The target is a DUF484 domain-containing protein from Oceanospirillales.

Target sequence: MENARRNDQLFGKSRRLVLALVGARNWLDAQAALDDSLRSDFGVDAWAMLHFTERQLEHPLIAIRNTDKQRSVHRLFKGHRAICGQLPEADIAHLLGQEATECRSVAAAQIRGKDNLGVLTVASEDPGYYRSSMDTLFLDYISDVLALRLPQIPVS

Starting binder sequence: SEEVIEELREYLEENRGLVEVVADLVIAGGDEDDLVETLIYILIDRLINEGDSELGEELSENFDEYFEFFKEYIEEEVEKAQS

Co-folded model of the target and the binder:
């Protein structure tokens, strides 16, 4: 069964992420854990997470950005849980911020649990790197892990 | 019902990776009730949108009835991981 084999691969890589997130006592630690996992295990060129909250952090994070603009972000997904491919520059900037202007393909997944927590986006400078629904399956799994763990990280 | 419980058990087996993540988080000191609750909401969303929508709606509408089944399932997985 294709899903069982894919889950085994994702679980191995995600185990390292889960362990790192257990030790995260704040959002800076969570960002560091995500950065290491996504770049080292999943090989992404760039990533960002939009975190849907009205709360303001005292120190802005580079890759994790708080926003209360859920509707405009959800519109990009057109009813799907995840999307991938080459997106217009404005949509890439919306998901990844200005520093990702060199990215040519993206994969993005909604982080959904009890509440809609945000969107995780990964990107590549190679326009063909993220091109099919298979490319979002790992991100769906990581997003499920985040939906489980992020609510347990204290917000000050 | 027992028939619904068996369907939910089969679905949990189809989602072994996520079940094991939940167990790992519980072992690490996470709030078991919050983790089980979040797992159930993820599975409801998945069932309704990508799978058996009737099962997803049954689980959603009768959340409290099925919560203890999921909690016991996770507790068994936690014990397996620690033995």
């Amino acid at each position: 069964m294709e899903n069982a084999r894919r889950n085994d691969q994702l679980f191995g890589k995600s185990r390292r992420l889960v362990l790192a997130l257990v030790g995260a006592r704040n959002w800076l630690d969570a960002q560091a854990a995500l950065d290491d996992s996504l770049r080292s295990d999943f090989g992404v060129d760039a990533w960002a997470m939009l975190h849907f909250t009205e709360r303001q952090l005292e120190h802005p994070l580079i890759a994790i950005r708080n926003t209360d603009k859920q509707r405009s972000v959800h519109r990009l997904f057109k009813g799907h849980r995840a999307i991938c491919g080459q997106l217009p520059e404005a949509d890439i900037a919306h998901l990844l911020g200005q520093e990702a202007t060199e990215c040519r393909s993206v994969a993005a997944a909604q982080i959904r649990g009890k509440d809609n927590l945000g969107v995780l986006t990964v990107a590549s400078e190679d326009p063909g790197y993220y091109r099919s629904s298979m490319d979002t399956l790992f991100l769906d799994y990581i997003s499920d892990v985040l939906a489980l763990r992020l609510p347990q990280i204290p917000v000050s | 019902s027992e028939e619904v419980i068996e369907e939910l058990r089969e679905y949990l087996e189809e989602n072994r990776g996520l079940v094991e993540v939940v167990a790992d988080l519980v072992i690490a000191g996470g709030d078991e009730d919050d983790l089980v609750e979040t797992l159930i909401y993820i599975l409801i969303d998945r069932l309704i949108n990508e799978g058996d929508s009737e099962l997803g709606e049954e689980l959603s509408e009768n959340f409290d009835e099925y919560f203890e089944f999921f909690k016991e399932y996770i507790e068994e997985e936690v014990e397996k991981a620690q033995s």

All structures here, and all verdicts on whether a change strengthens, weakens or maintains binding, come from computation rather than measurement.

The first candidate, Asn49Glu in the binder's third helix, is predicted to impair binding severely compared with the starting design, which serves as the reference. Asn49 has no steady contact with the target, and with glutamate there the binder can no longer be placed with confidence. No lost contact explains so large an effect.

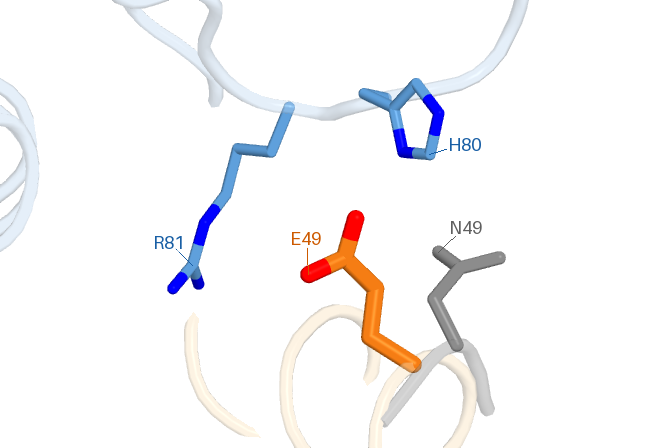
Asn49Glu laid onto the reference pose near target His80 and Arg81, with the old side chain in gray, the new one in orange and target residues in blue. Each close-up shows one of several predicted models, with close polar atoms joined by dashes; only those that persist from model to model count as bonds in the text.

With Leu18Phe, in the binder's second helix, the modelled interaction gets much weaker. Leu18 rests against target Asp144 and Leu148, whereas the variant has no reliable bound position. The large, wholly nonpolar ring may fit poorly beside the target's aspartate.

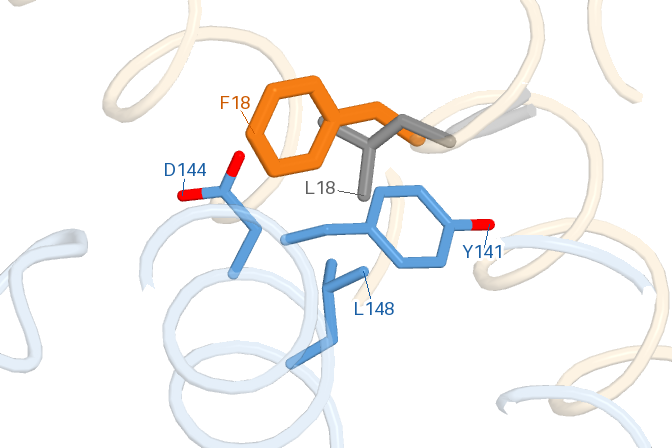
Leu18Phe laid onto the reference pose, with target Tyr141, Asp144 and Leu148.

Leu18Lys, at the same position, is also expected to hurt badly. Lysine could in principle pair with target Asp144, but no convincing complex emerges. Possibly such a pairing cannot repay the cost of putting a flexible, charged chain where leucine meets target Leu148.

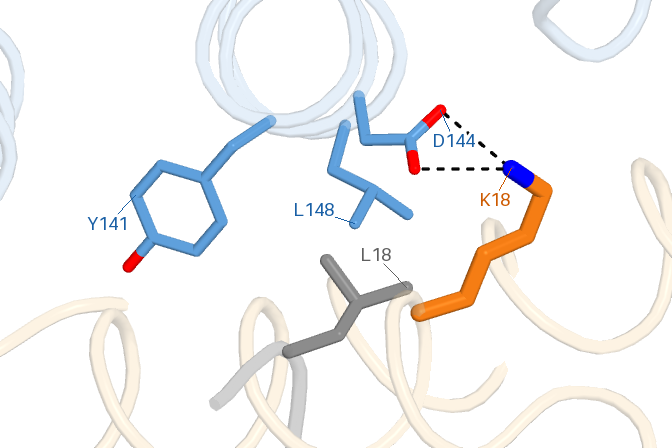
Leu18Lys with target Tyr141, Asp144 and Leu148.

Leu35Ile/Arg46Gln, both in the third helix, is predicted to destabilize the complex greatly. In the reference, Leu35 lies against target Leu148 and Gln152, while Arg46 forms a salt bridge with target Asp144 despite the like charge of target Arg81 nearby. Glutamine removes both the repulsion and the bridge, and isoleucine branches closer to the backbone than leucine. The resulting arrangement is uncertain, and either change could be responsible.

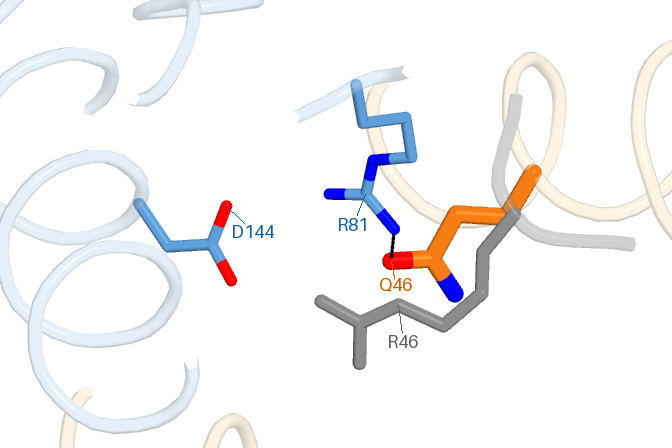
Arg46Gln with target Arg81 and Asp144.

The candidate Val21His/Glu50Arg is predicted to be very harmful. Val21, in the second helix, sits among target Phe11, Val18 and Val145, a nonpolar patch likely to disfavor a larger, polar ring. Glu50, in the third helix, forms a salt bridge with target Arg81, which an arginine would tend to repel. The variant yields no trustworthy placement, and the two effects cannot be separated.

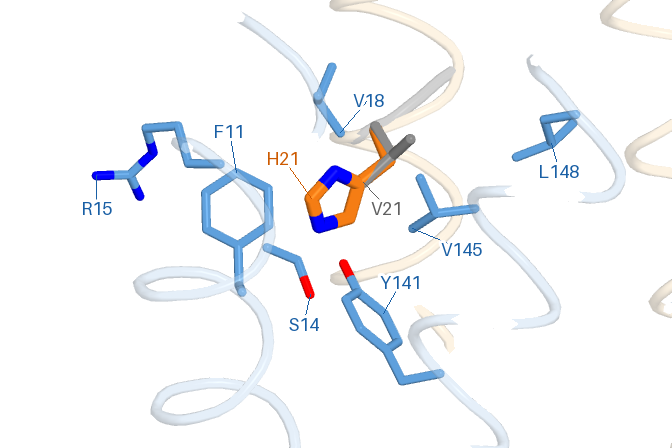
Val21His laid onto the reference pose, with target Phe11, Val18, Val145 and their neighbors.

Glu50Asp makes the modelled interaction far weaker. The charge is retained but the side chain is one carbon shorter, so it may fail to reach target Arg81 as glutamate does. This remains an inference, since the variant's bound geometry is unresolved.

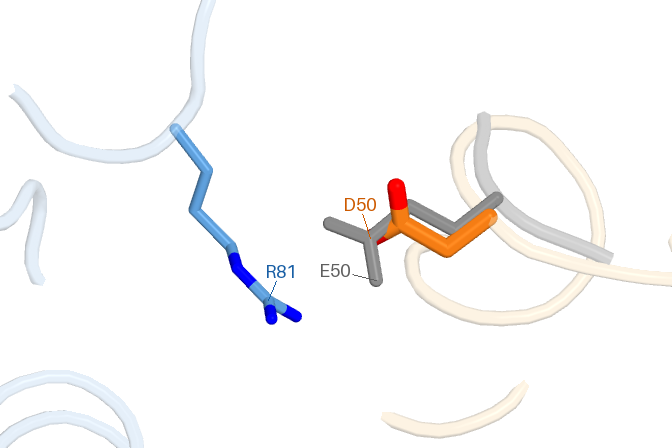
Glu50Asp laid onto the reference pose, with target Arg81.

Val22Leu/Asp31Tyr is expected to hurt binding substantially. Binder Val22, in the second helix, contacts target Leu148, while Asp31, in a loop, only grazes target Gln152. Both replacements add bulk, and leucine might crowd target Leu148, but no dependable pose shows whether that change or the tyrosine is at fault.

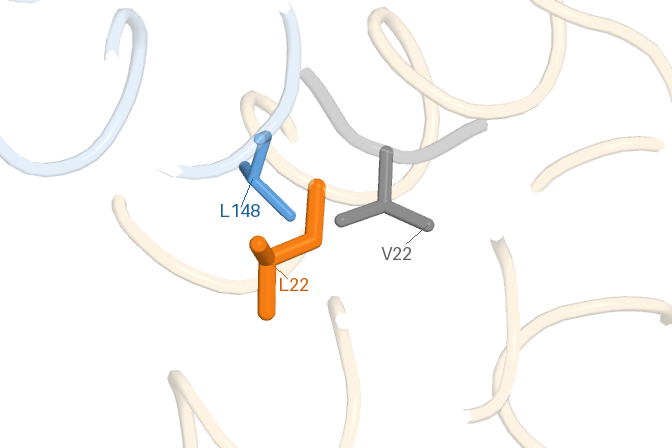
Binder Val22Leu laid onto the reference pose, with target Leu148.

Glu14Thr/Leu25Trp is predicted to impair binding sharply. Glu14, in the first helix, has no lasting target contact, whereas Leu25, in the second, nestles against target Val22 and Leu148. An oversized indole between those side chains is the likelier cause, although the variant's placement is doubtful and neither change is tested alone.

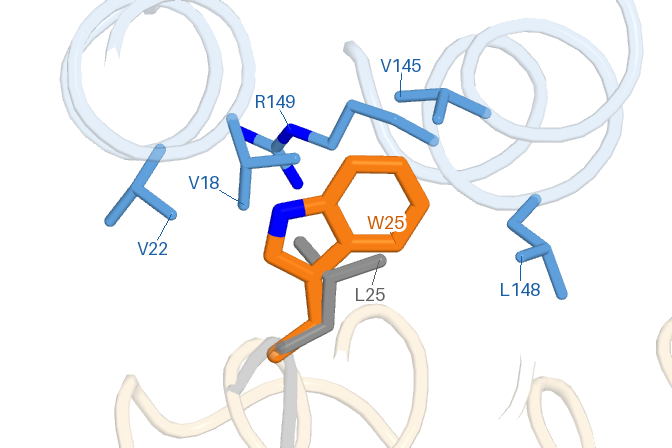
Leu25Trp laid onto the reference pose, with target Val18, Val22, Val145, Leu148 and Arg149.

Leu39Lys, in the third helix, is predicted to destabilize the complex markedly. Leu39 only brushes target Leu148, yet the lysine variant finds no well-defined way to dock. So faint a contact explains little, though a charge may be costly near that nonpolar residue or within the binder's own fold.

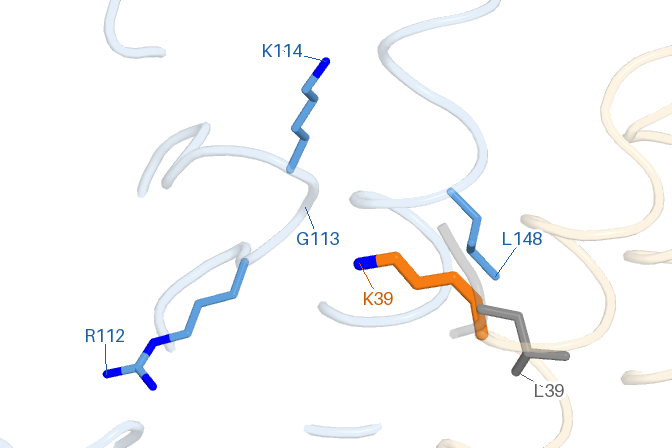
Leu39Lys with target Arg112, Gly113, Lys114 and Leu148.

Leu18His/Leu39Ala is predicted to improve binding, and this candidate becomes the reference. Where Leu18 lies against target Asp144 and Leu148, His18 just skims target Tyr141, and Ala39 keeps a faint contact with target Leu148. The gains appear elsewhere: binder Asp31 makes a backbone hydrogen bond to target Gln152, and binder Asp34 forms a salt bridge with target Lys114 and a hydrogen bond with Gln152. The binder may settle a little differently, bringing these polar groups within reach, but neither change can take the credit alone.

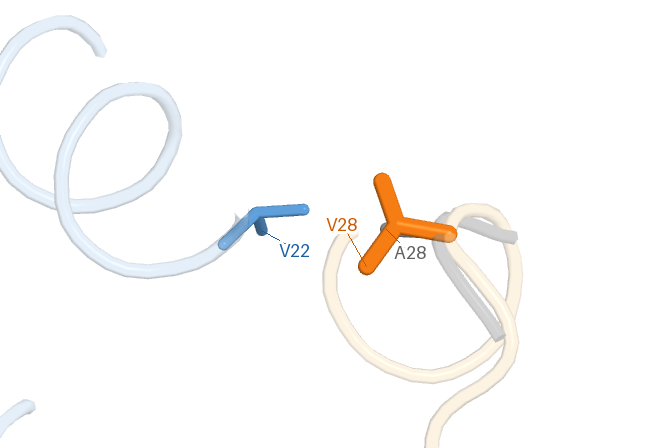

The modelled interaction gets far weaker.That outcome belongs to Ala28Val, a second-helix change made in the starting design just before Leu18His/Leu39Ala and judged against that starting design. Ala28 sits against target Val22, and the valine variant cannot be positioned reliably, which suggests that there is little room for more than a methyl group. The change is discarded, while Leu18His/Leu39Ala is carried forward.



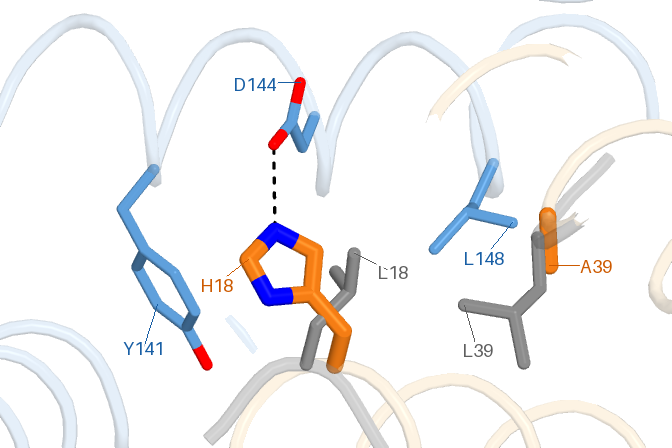
Leu18His/Leu39Ala with target Tyr141, Asp144 and Leu148.

Added to the new reference, Leu25Met/Arg46His is predicted to be very harmful. Leu25 here contacts target Val22, Leu148 and Arg149, and Arg46 lies against target Arg81 while forming its salt bridge with target Asp144. Methionine is more flexible than leucine, and histidine is shorter than arginine and mostly uncharged. With no credible complex to inspect, looser packing and a lost bridge both remain possible causes.

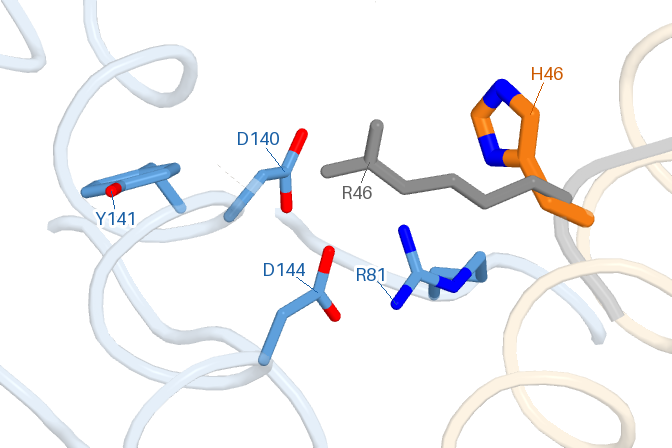
Arg46His laid onto the reference pose, with target Arg81, Asp140, Tyr141 and Asp144.

Asn49Asp is predicted to stabilize the complex, and it joins Leu18His/Leu39Ala in the reference. Asn49 lightly touches target Arg112, and Asp49 makes a similarly faint contact with target Arg81. A negative charge near these arginines plausibly helps. Charge cannot be the whole story, however, because glutamate here fares so poorly in the starting design. Side-chain length or the intervening changes may account for the difference.

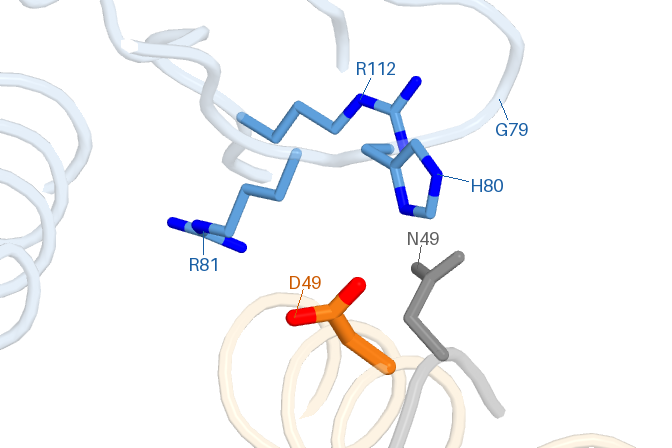
Asn49Asp with target Gly79, His80, Arg81 and Arg112.

With Asp24Glu/Leu25Tyr, both in the second helix, the modelled interaction weakens greatly. Asp24 forms a salt bridge with target Arg15, and Leu25 fits against target Val22, Leu148 and Arg149. The variant's position is uncertain. As with tryptophan, an aromatic ring at binder position 25 may be too large, though the longer acid could also contribute.

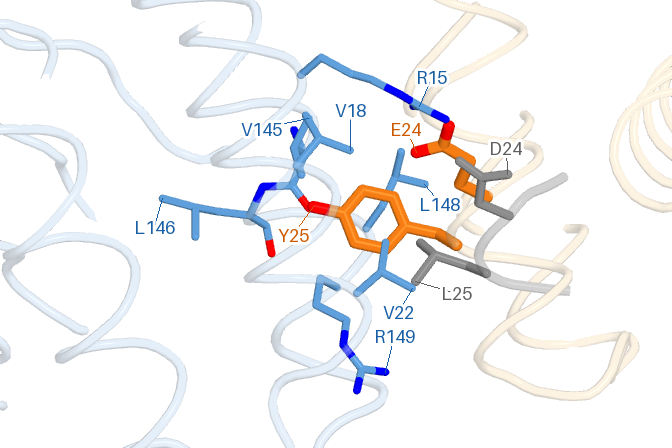
Asp24Glu/Leu25Tyr laid onto the reference pose, with target Arg15, Val22, Leu148, Arg149 and their neighbors.

Asp24Thr/Leu35Asp is expected to hurt considerably. Thr24 gives up the salt bridge to target Arg15 and merely grazes target Val18 and Val22. Asp35 still contacts target Gln152 and hydrogen-bonds to it, but loses leucine's packing against target Leu148.

Nearby contacts shift as well. Binder Leu25 trades target Val22 for Val145 and gains a backbone hydrogen bond to target Gln152, while binder Ala28 settles against target Val22. Binder Val21 loses target Val145, and binder Asp31 loses its bond to target Gln152. The new contacts apparently fail to repay the losses, though the two changes cannot be weighed separately.

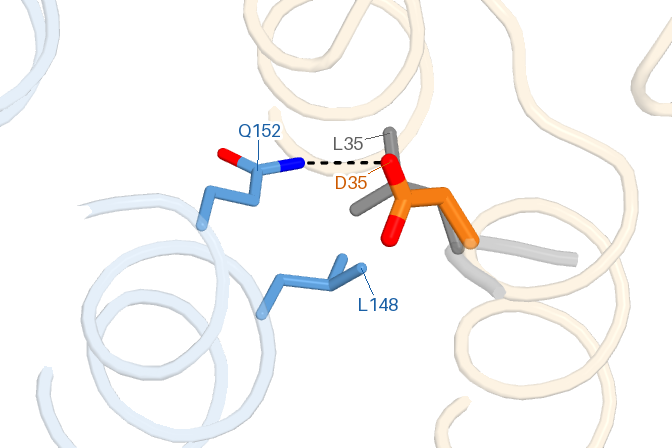
Leu35Asp with target Leu148 and Gln152.

Ala28Arg is predicted to impair binding severely. Ala28 only just reaches target Val22 in the reference, and the arginine variant has no dependable bound arrangement. Together with the valine result, this suggests a preference for a small side chain.

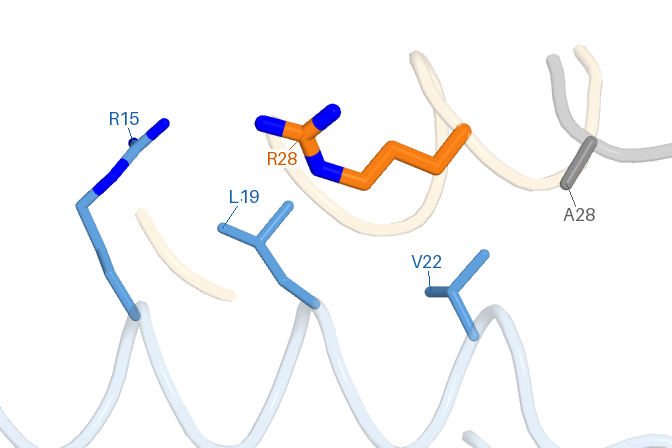
Ala28Arg with target Arg15, Leu19 and Val22.

The best design overall is Leu18His/Leu39Ala/Asn49Asp, which has a confidently modelled interface and is predicted to bind far better than the starting design.

Final binder sequence: SEEVIEELREYLEENRGHVEVVADLVIAGGDEDDLVETAIYILIDRLIDEGDSELGEELSENFDEYFEFFKEYIEEEVEKAQS

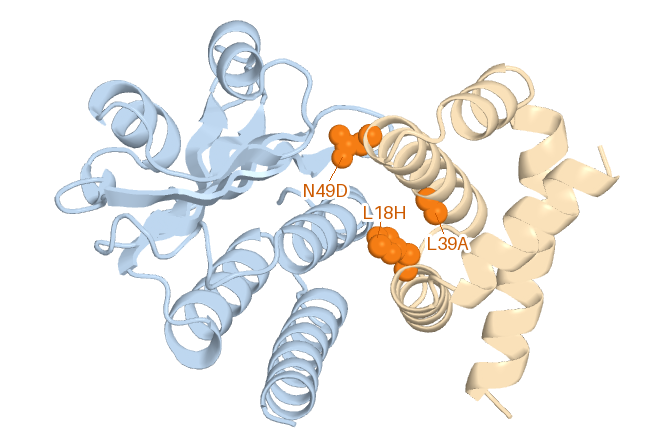
The whole final complex, with the target in pale blue, the binder in pale orange and the side chains of Leu18His/Leu39Ala/Asn49Asp as orange spheres.

Against this target, the predictions favor a closely fitted aliphatic center on the binder's second and third helices. Binder Val22, Leu25, Leu35, Thr38 and Ile42 gather around target Leu148. Binder Val21 covers target Val18 and Val145, and Leu25 also reaches target Val22 and Arg149. Alanine is preferred at binder position 28. Histidine at 18 and alanine at 39 are favored as a pair, and in the final model His18 lies against target Tyr141 and hydrogen-bonds to target Asp144.

Around that center, the predictions favor acidic side chains facing the target's basic ones. Binder Asp24 pairs with target Arg15, Asp34 and Glu37 with target Lys114, and Asp45 with target Arg81 and Arg112, with binder Asp49 close by. Binder Asp31 and Asp34 add hydrogen bonds to target Gln152.

Among single changes to the binder, the predictions disfavor phenylalanine or lysine at 18, valine or arginine at 28, lysine at 39, glutamate at 49 and aspartate at 50. Paired changes suggest, less certainly, avoiding aromatic bulk at 25, polar groups at 21 and 35, and replacement of Asp24 or Arg46. Length and shape appear to matter as much as chemical class, since even conservative changes can greatly weaken the modelled interaction.